# A minibinder on the helix and sheet of an immunity protein 40 domain

The surface covered by this binder lies where the target's N-terminal helix meets its β-strands. The helix offers mostly hydrophobic side chains, while the strands add small hydroxyl groups, aromatic rings and backbone available for hydrogen bonding. The target is a bacterial immunity protein 40 domain-containing protein.

Target sequence: MNELIDIYINNGFSLFKQEESTVIISTKLSMRVLDILEGLNVLVLGGDIYRKSGDDFEHTYDNWYYAGNVHSESLEVARQYLDNLKEQELYVSFVFK

Starting binder, 63 residues: SKARIVADLLSQMRGLEVTMIVRPLDPGGEDVTVTVIVLEDDPIIIRIAREAVRYMRENLGVQ

Folding the sequences together gives this model.
Amino acid sequence: MNELIDIYINNGFSLFKQEESTVIISTKLSMRVLDILEGLNVLVLGGDIYRKSGDDFEHTYDNWYYAGNVHSESLEVARQYLDNLKEQELYVSFVFK
Amino acid sequence: SKARIVADLLSQMRGLEVTMIVRPLDPGGEDVTVTVIVLEDDPIIIRIAREAVRYMRENLGVQ
């Protein structure tokens, strides 16, 4: 848990000023985040993709979700989805369980 | 703020309800309270909530 909090403190952006209780992080860091989440045995239920627009972040309406209950499967789905996005100037919010 | 980041991160976890209250202090500074309510009897969710609260108390000076 400490490692997850550390990466988000150092690299995350809160959307609180946009009236969202959401934190996002660059998709370039997504594989590192997913490796940390794998060590926590957390299900990655899905995520939403954002793009920076001026000083704010906007929804791109790209998203994915995982409806199963297998931890390794949920992470594999997330990795496959994000692998094509990690080279772009995009941001992701995750949903966990 | 660092506490806001943690509160928002925990808000991404299904089965938690997170509230953050910031109270200005005189002559300056802030008093920050983060409340985490576990909504499900799930050992993974309970562990994550416990560890995050400990992190905030020990490293960020939050209650």

All structures and outcomes here were computed, and none was measured at the bench.

In the starting model, the binder's first helix ran from target I5 and I9 across to target S14 and S21–V23, and the following loop met target F96 and K97. The binder's second helix lay against the target's N-terminal region. Each variant was made from the best design at that point, called the parent sequence, and edits always refer to binder residues.

## The two binder helices

The first variant was D8F+A52Y+Y55K. Binder D8 had hydrogen-bonded to target S14 and rested against S21, T22 and V23. A52 had grazed target M1 and I5, and Y55 had covered target N2, I5 and I9 while hydrogen-bonding to D6. Judged against the parent sequence, the predicted hold was far looser. The binder could not be placed reliably. Removing two hydrogen-bonding contacts while adding bulk was a plausible cause, though no single edit could be blamed.

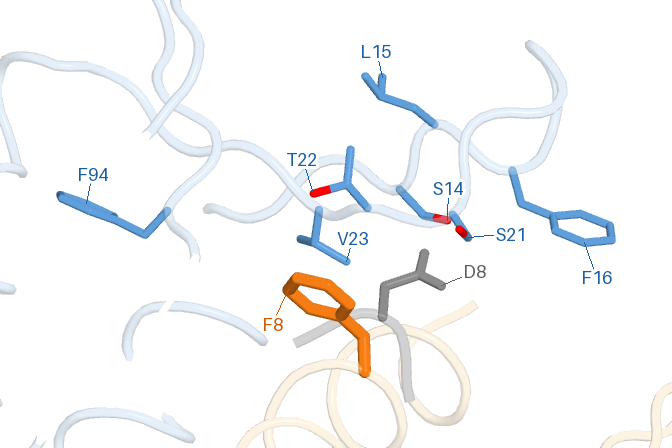
D8F beside target S14, S21, T22 and V23, with the old side chain gray, the new one orange and target residues blue. Each close-up shows one of several predicted models, with close polar atoms joined by dashes; a bond that most other predictions lack is treated as absent in the text.

In R4Y+I44N+I48D, the original arginine had touched target F16, I44 had skimmed target L40–V42, and I48 had leaned on target M1. Predicted affinity was compromised, and no dependable binding arrangement emerged. Placing a carboxylate beside the target's methionine may have contributed.

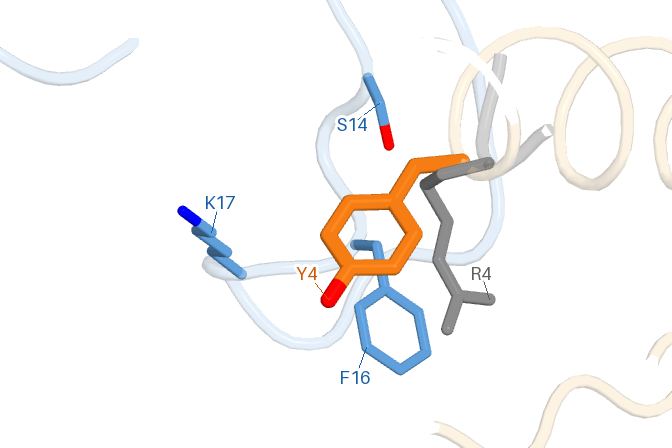
R4Y near target S14, F16 and K17.

S11R+T35K changed a serine that only brushed target S21 and a strand threonine with no consistent target contact. This variant was predicted to bind better and became the parent sequence. R11 still only brushed target S21, and K35 made no steady contact. Elsewhere, binder D8 and Q12 gained hydrogen bonds to target S21 and T22, respectively, while binder R4 and L9 lost some packing. Any benefit was probably indirect, perhaps through added positive charge or a small shift in seating.

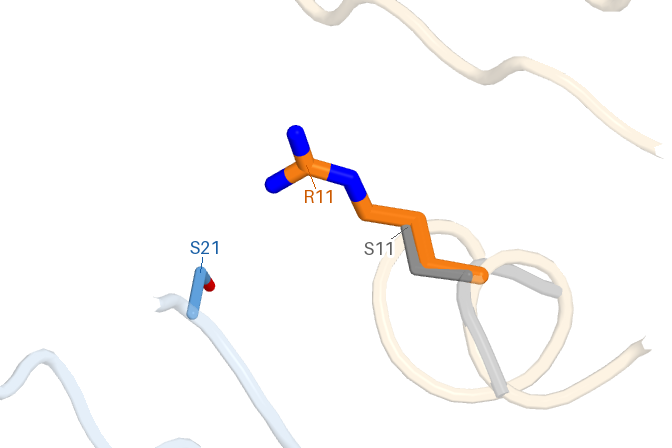
S11R next to target S21.

## The serine patch and the target's N-terminal helix

D8K+L9Y+E51Y altered the aspartate bonded to target S14 and S21, the leucine against target L4, I5 and Y8, and the glutamate against target M1. The modelled grip was far looser. Yet K8 bonded to both serines, Y9 kept the leucine's partners, and Y51 added a hydrogen bond to target N2. Binder I5 and V6 lost some packing, but the contacts hardly explained so large a drop. The loss of two carboxylates might have mattered.

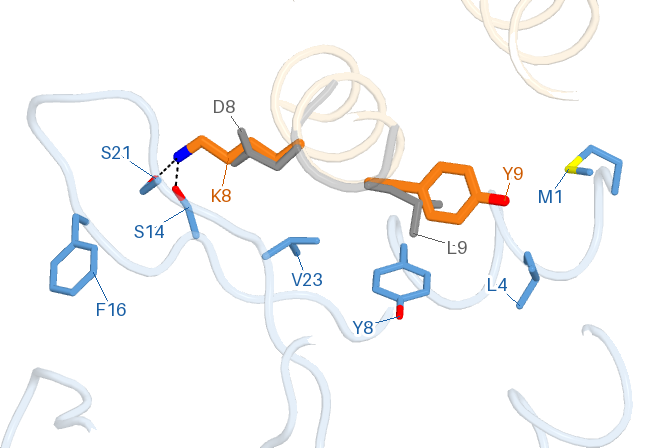
D8K and L9Y among target L4, Y8, S14, S21 and V23.

D8T+Y55H replaced the same aspartate along with the tyrosine that lay on the target helix and bonded to its D6. Computed affinity fell sharply, and the binder's position became uncertain. Both replacements can form hydrogen bonds, but they are shorter and may not have reached the same partners.

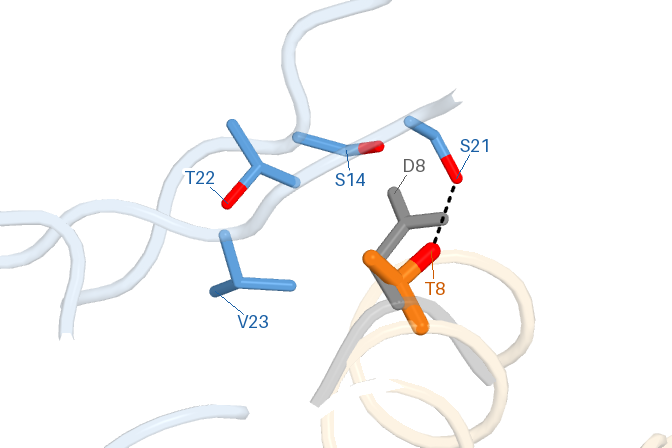
D8T facing target S14, S21, T22 and V23.

For K2V+I48V+E51H, the old lysine had rested on target I9, and both I48 and E51 on target M1. Next to the parent sequence, the variant was predicted to bind much worse. All three new residues kept those partners, although binder Q12 lost its hydrogen bond to target T22, and binder V6 and L60 lost contacts with the target helix. Valine is a modest helix former, so putting one in each helix may have carried a cost.

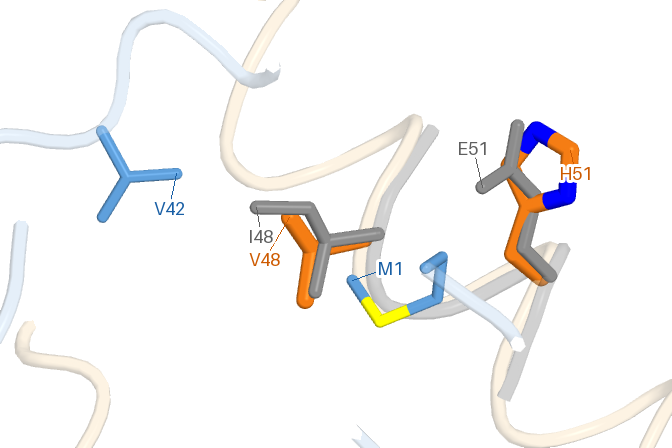
I48V and E51H near target M1 and V42.

In I5L+E51P, binder I5 had nestled among target Y8, I9, G12, F13, S14 and V23, while E51 had touched target M1. The predicted hold was far weaker, with no trustworthy placement. Proline lacks the amide hydrogen a helix needs, and leucine's different branching may have fitted the hollow poorly. Either could have been responsible.

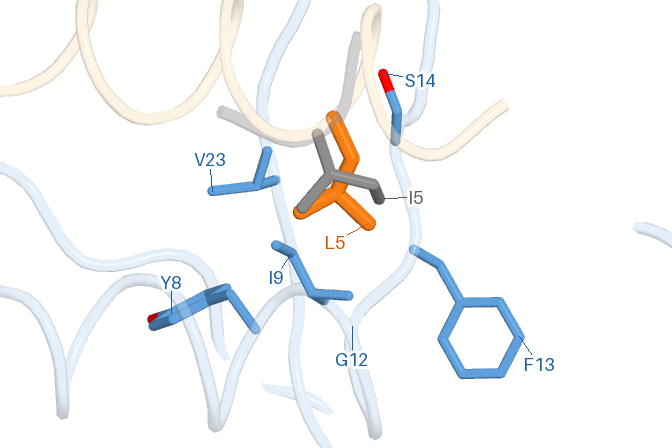
I5L surrounded by target Y8, I9, G12, F13, S14 and V23.

V6M+E51L exchanged a valine lying on target I5 and I9, and again the glutamate beside target M1. Expected affinity was reduced. M6 reached only target I5, L51 stayed on target M1, and binder I5 lost part of its packing. Helix 1 may have shifted, but this was also another setback involving the removal of E51.

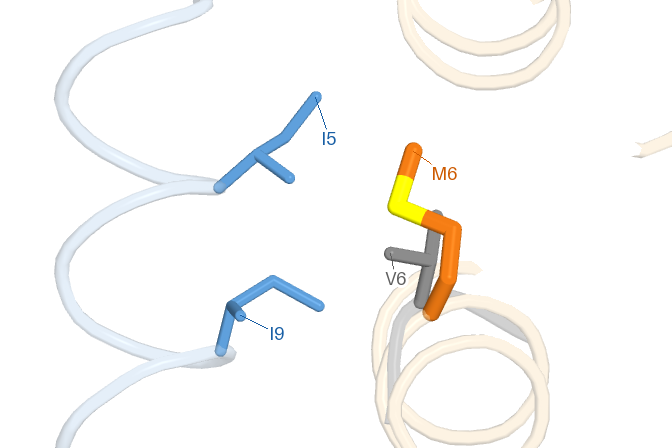
V6M against target I5 and I9.

K2M+I44M replaced residues that had touched target I9 and N41, respectively. The variant was modelled as binding worse than its parent. Binder M2 remained on target I9, and M44 moved over to target V42. These small changes left the result unexplained.

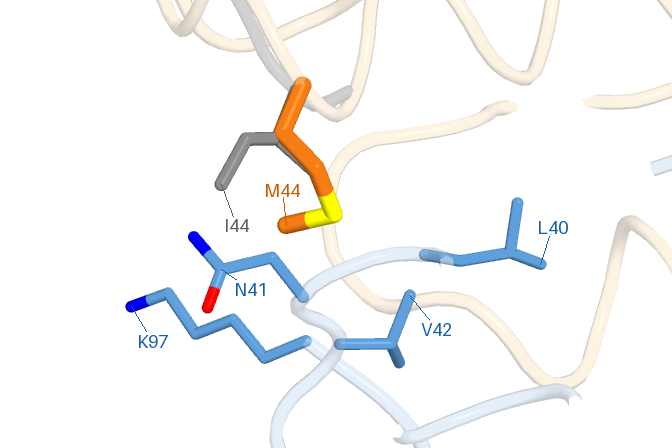
I44M near target L40, N41, V42 and K97.

D8Q+Y55H returned to the aspartate bonded to target S14 and S21 and the tyrosine bonded to target D6. The computed hold was much looser, and the complex had no well-defined arrangement. Glutamine is polar but longer than aspartate and uncharged, which may not suit the serines. Since Y55H also accompanied D8T, however, the histidine could have accounted for both results.

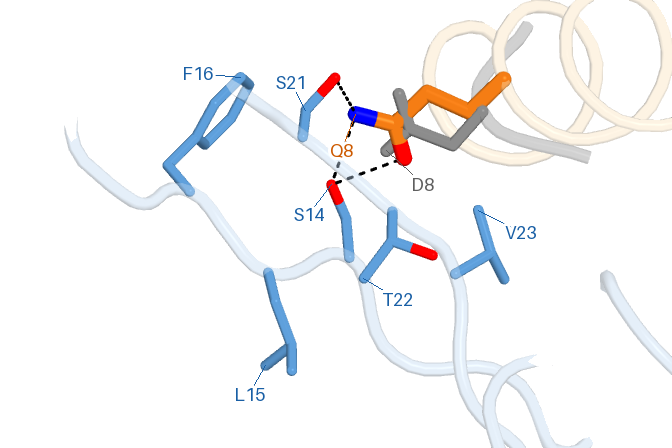
D8Q beside target S14, F16, S21 and V23.

## The binder loop and the target's last strand

R11V+R14M removed two arginines. R11 had been marginally in touch with target S21, whereas R14 had lain against target F96 and K97 and shared a backbone hydrogen bond with F96. Predicted affinity was severely compromised, and the binder found no reliable position. Methionine can make the same backbone bond, so the likelier costs were lost positive charge or a β-branched residue in helix 1.

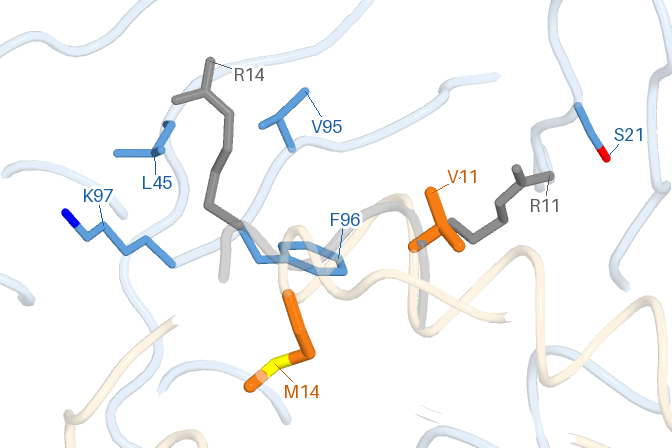
R14M and R11V laid onto the parent's pose, with target S21, L45, V95, F96 and K97.

Before M13F+G15S+I44T, the methionine had contacted target V42, F96 and K97, the glycine had no regular partner, and the isoleucine had met target N41. The variant was predicted to bind better, and all three edits were carried forward. Binder F13 sat against target V42 and F96, S15 just reached target K97, and T44 grazed target L40 and N41. An aromatic ring on that hydrophobic patch was an appealing explanation, although replacing glycine could also have steadied the loop.

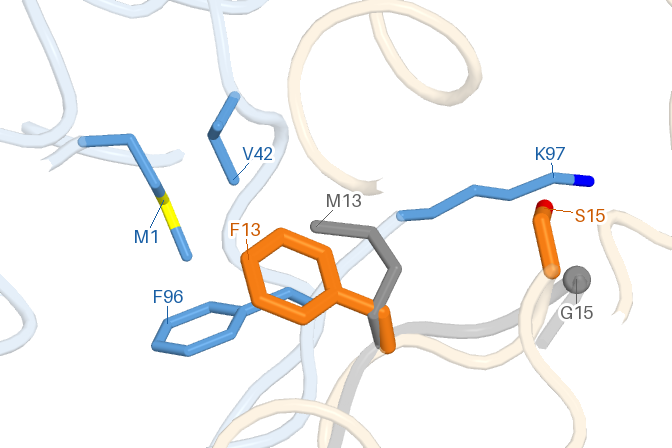
M13F and G15S beside target V42, F96 and K97.

## The helical face and its surroundings

D8S+L60M changed the aspartate spanning target S14 and S21–V23 and a leucine resting on target I9. Against the new parent sequence, the predicted grip was looser. S8 kept the hydrogen bond to target S14 and the contact with V23 but no longer reached S21 or T22, and M60 scarcely met target I9. Thinner coverage at both sites probably contributed.

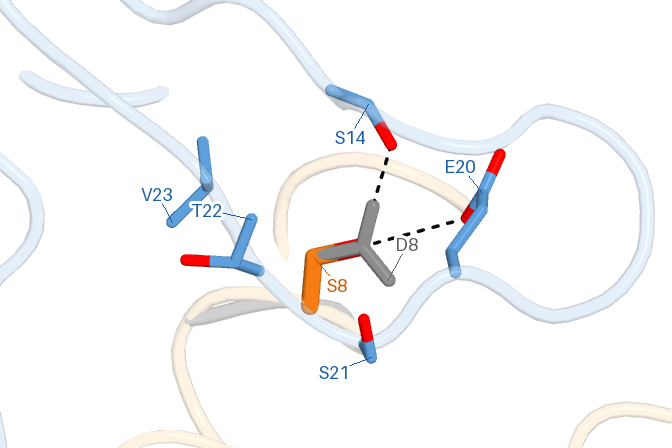
D8S with target S14, S21, T22 and V23.

F13P+Y55R+L60Y replaced the ring on target V42 and F96, the tyrosine along the target helix, and the leucine on target I9. Modelled affinity dropped steeply, leaving no credible binding geometry. Arginine could in principle pair with target D6, but giving up aromatic packing in two places may have outweighed that, and proline may have distorted the loop.

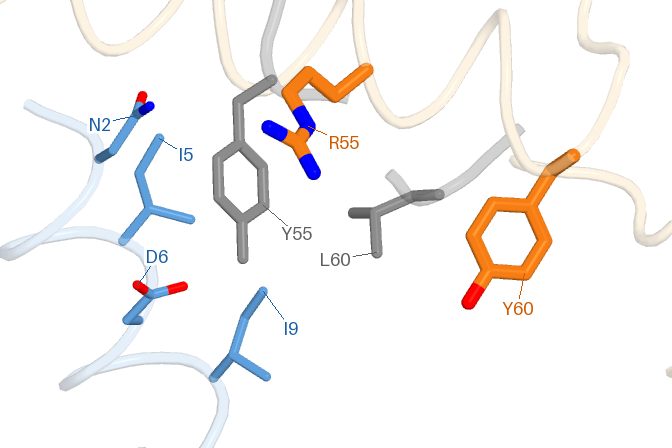
Y55R and L60Y laid onto the parent's pose, with target N2, I5, D6 and I9.

In R4S+L9M, the arginine had touched target S14, and the leucine target L4, I5 and Y8. The variant was predicted to bind about as well as the parent sequence, which was retained. S4 made only glancing contact with target S14, while M9 kept the leucine's partners. Binder Q12 gained a hydrogen bond to the backbone of target F94, and binder I5 and V6 lost some packing. Methionine apparently served as an adequate hydrophobic substitute.

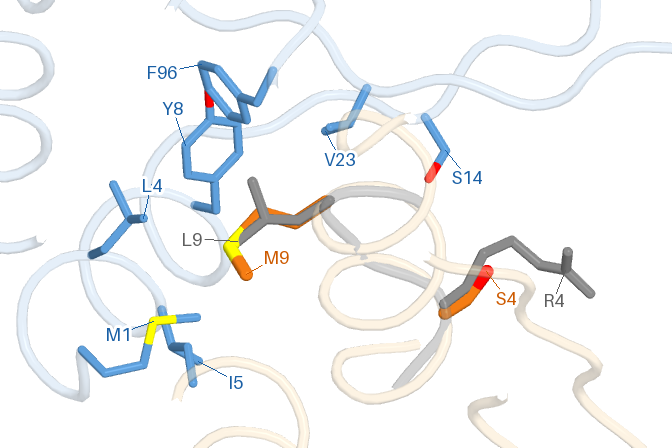
L9M and R4S with target L4, I5, Y8 and S14.

E17R+P24E edited two residues in the binder's first strand, neither in steady contact with the target. The predicted hold was firmer, and this became the parent sequence. The new residues also stayed clear of the target, while binder Q12 traded hydrogen bonds with target S93 and the V23 backbone for one with the F94 backbone. Direct contacts did not explain the gain, which may have come through the binder's own fold or charge distribution.

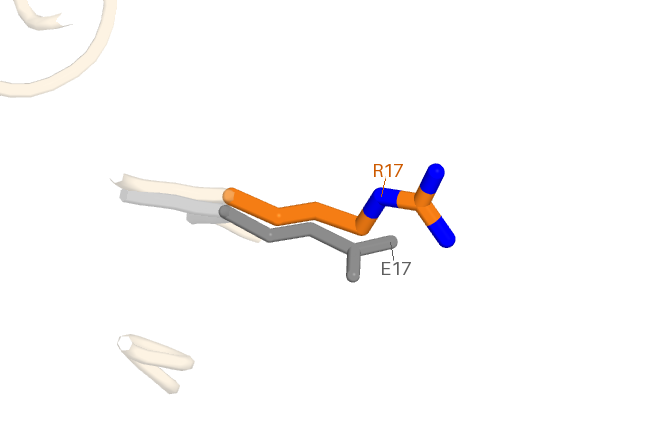
E17R, with no target residue close enough to be drawn.

D8L+Y55M put hydrophobic side chains in place of those hydrogen-bonded to target S14 and D6. Computed affinity was lower. L8 still covered target S14 and S21–V23, and M55 still covered target I5 and I9, but both hydrogen bonds were gone. This suggested that packing alone could not replace the polar interactions, at one site or both.

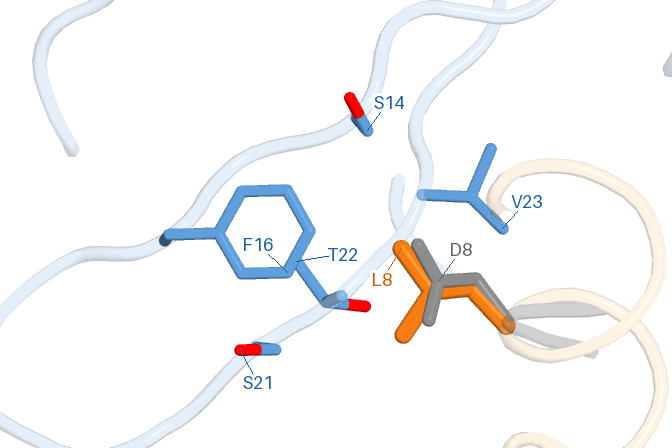
D8L against target S14, S21, T22 and V23.

V6L+L9Y enlarged the valine on target I5 and I9 and the leucine on target L4, I5 and Y8. Predicted binding was about equal to the parent's, and the edits were not kept. L6 preserved the valine's contacts, and Y9 touched target L4 and Y8. Binder Q12 gained a hydrogen bond to target Y8, perhaps offsetting packing lost by binder I5. Tolerance of tyrosine here hinted that D8K or E51Y had driven the earlier loss involving L9Y.

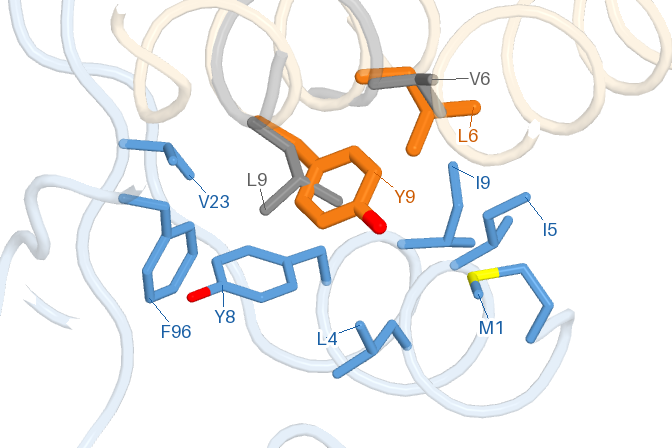
L9Y and V6L along target L4, I5, Y8 and I9.

## The interface as a whole

The best design carried S11R+M13F+G15S+E17R+P24E+T35K+I44T. It was predicted to bind far better than the starting binder, and its interface was modelled with confidence.

Final sequence: SKARIVADLLRQFRSLRVTMIVRELDPGGEDVTVKVIVLEDDPTIIRIAREAVRYMRENLGVQ

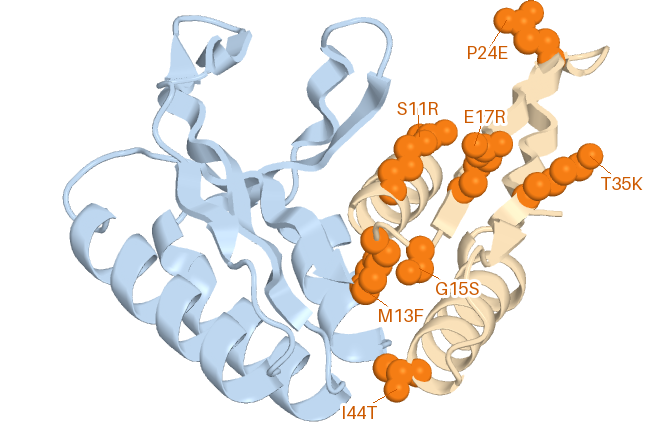
The final complex, with the target pale blue, the binder pale orange and side chains that differ from the start shown as orange spheres.

The predictions favored a first helix with hydrophobic side chains at binder positions 5, 6 and 9, facing the target helix. Positions 6 and 9 allowed some variation, as did position 4. Position 8 favored aspartate bonded to target S14, and position 55 favored tyrosine, which both covered target I5 and I9 and bonded to D6. Every variant that changed either lost ground, although neither was edited alone. The same was true of binder I48 and E51 beside target M1, and of binder K2 and L60 beside target I9.

At the target's last strand, the favored arrangement had binder Q12 and R14 making backbone hydrogen bonds with target F96, a phenylalanine between them against target V42 and F96, and binder E40 in a salt bridge with target K97. Gains came from grouped edits in this loop, at the rim and away from the interface. The predictions argued against combinations that put proline in the contacting helix or loop, removed both binder R11 and R14, or traded the hydrogen bonds of binder D8 and Y55 for hydrophobic packing.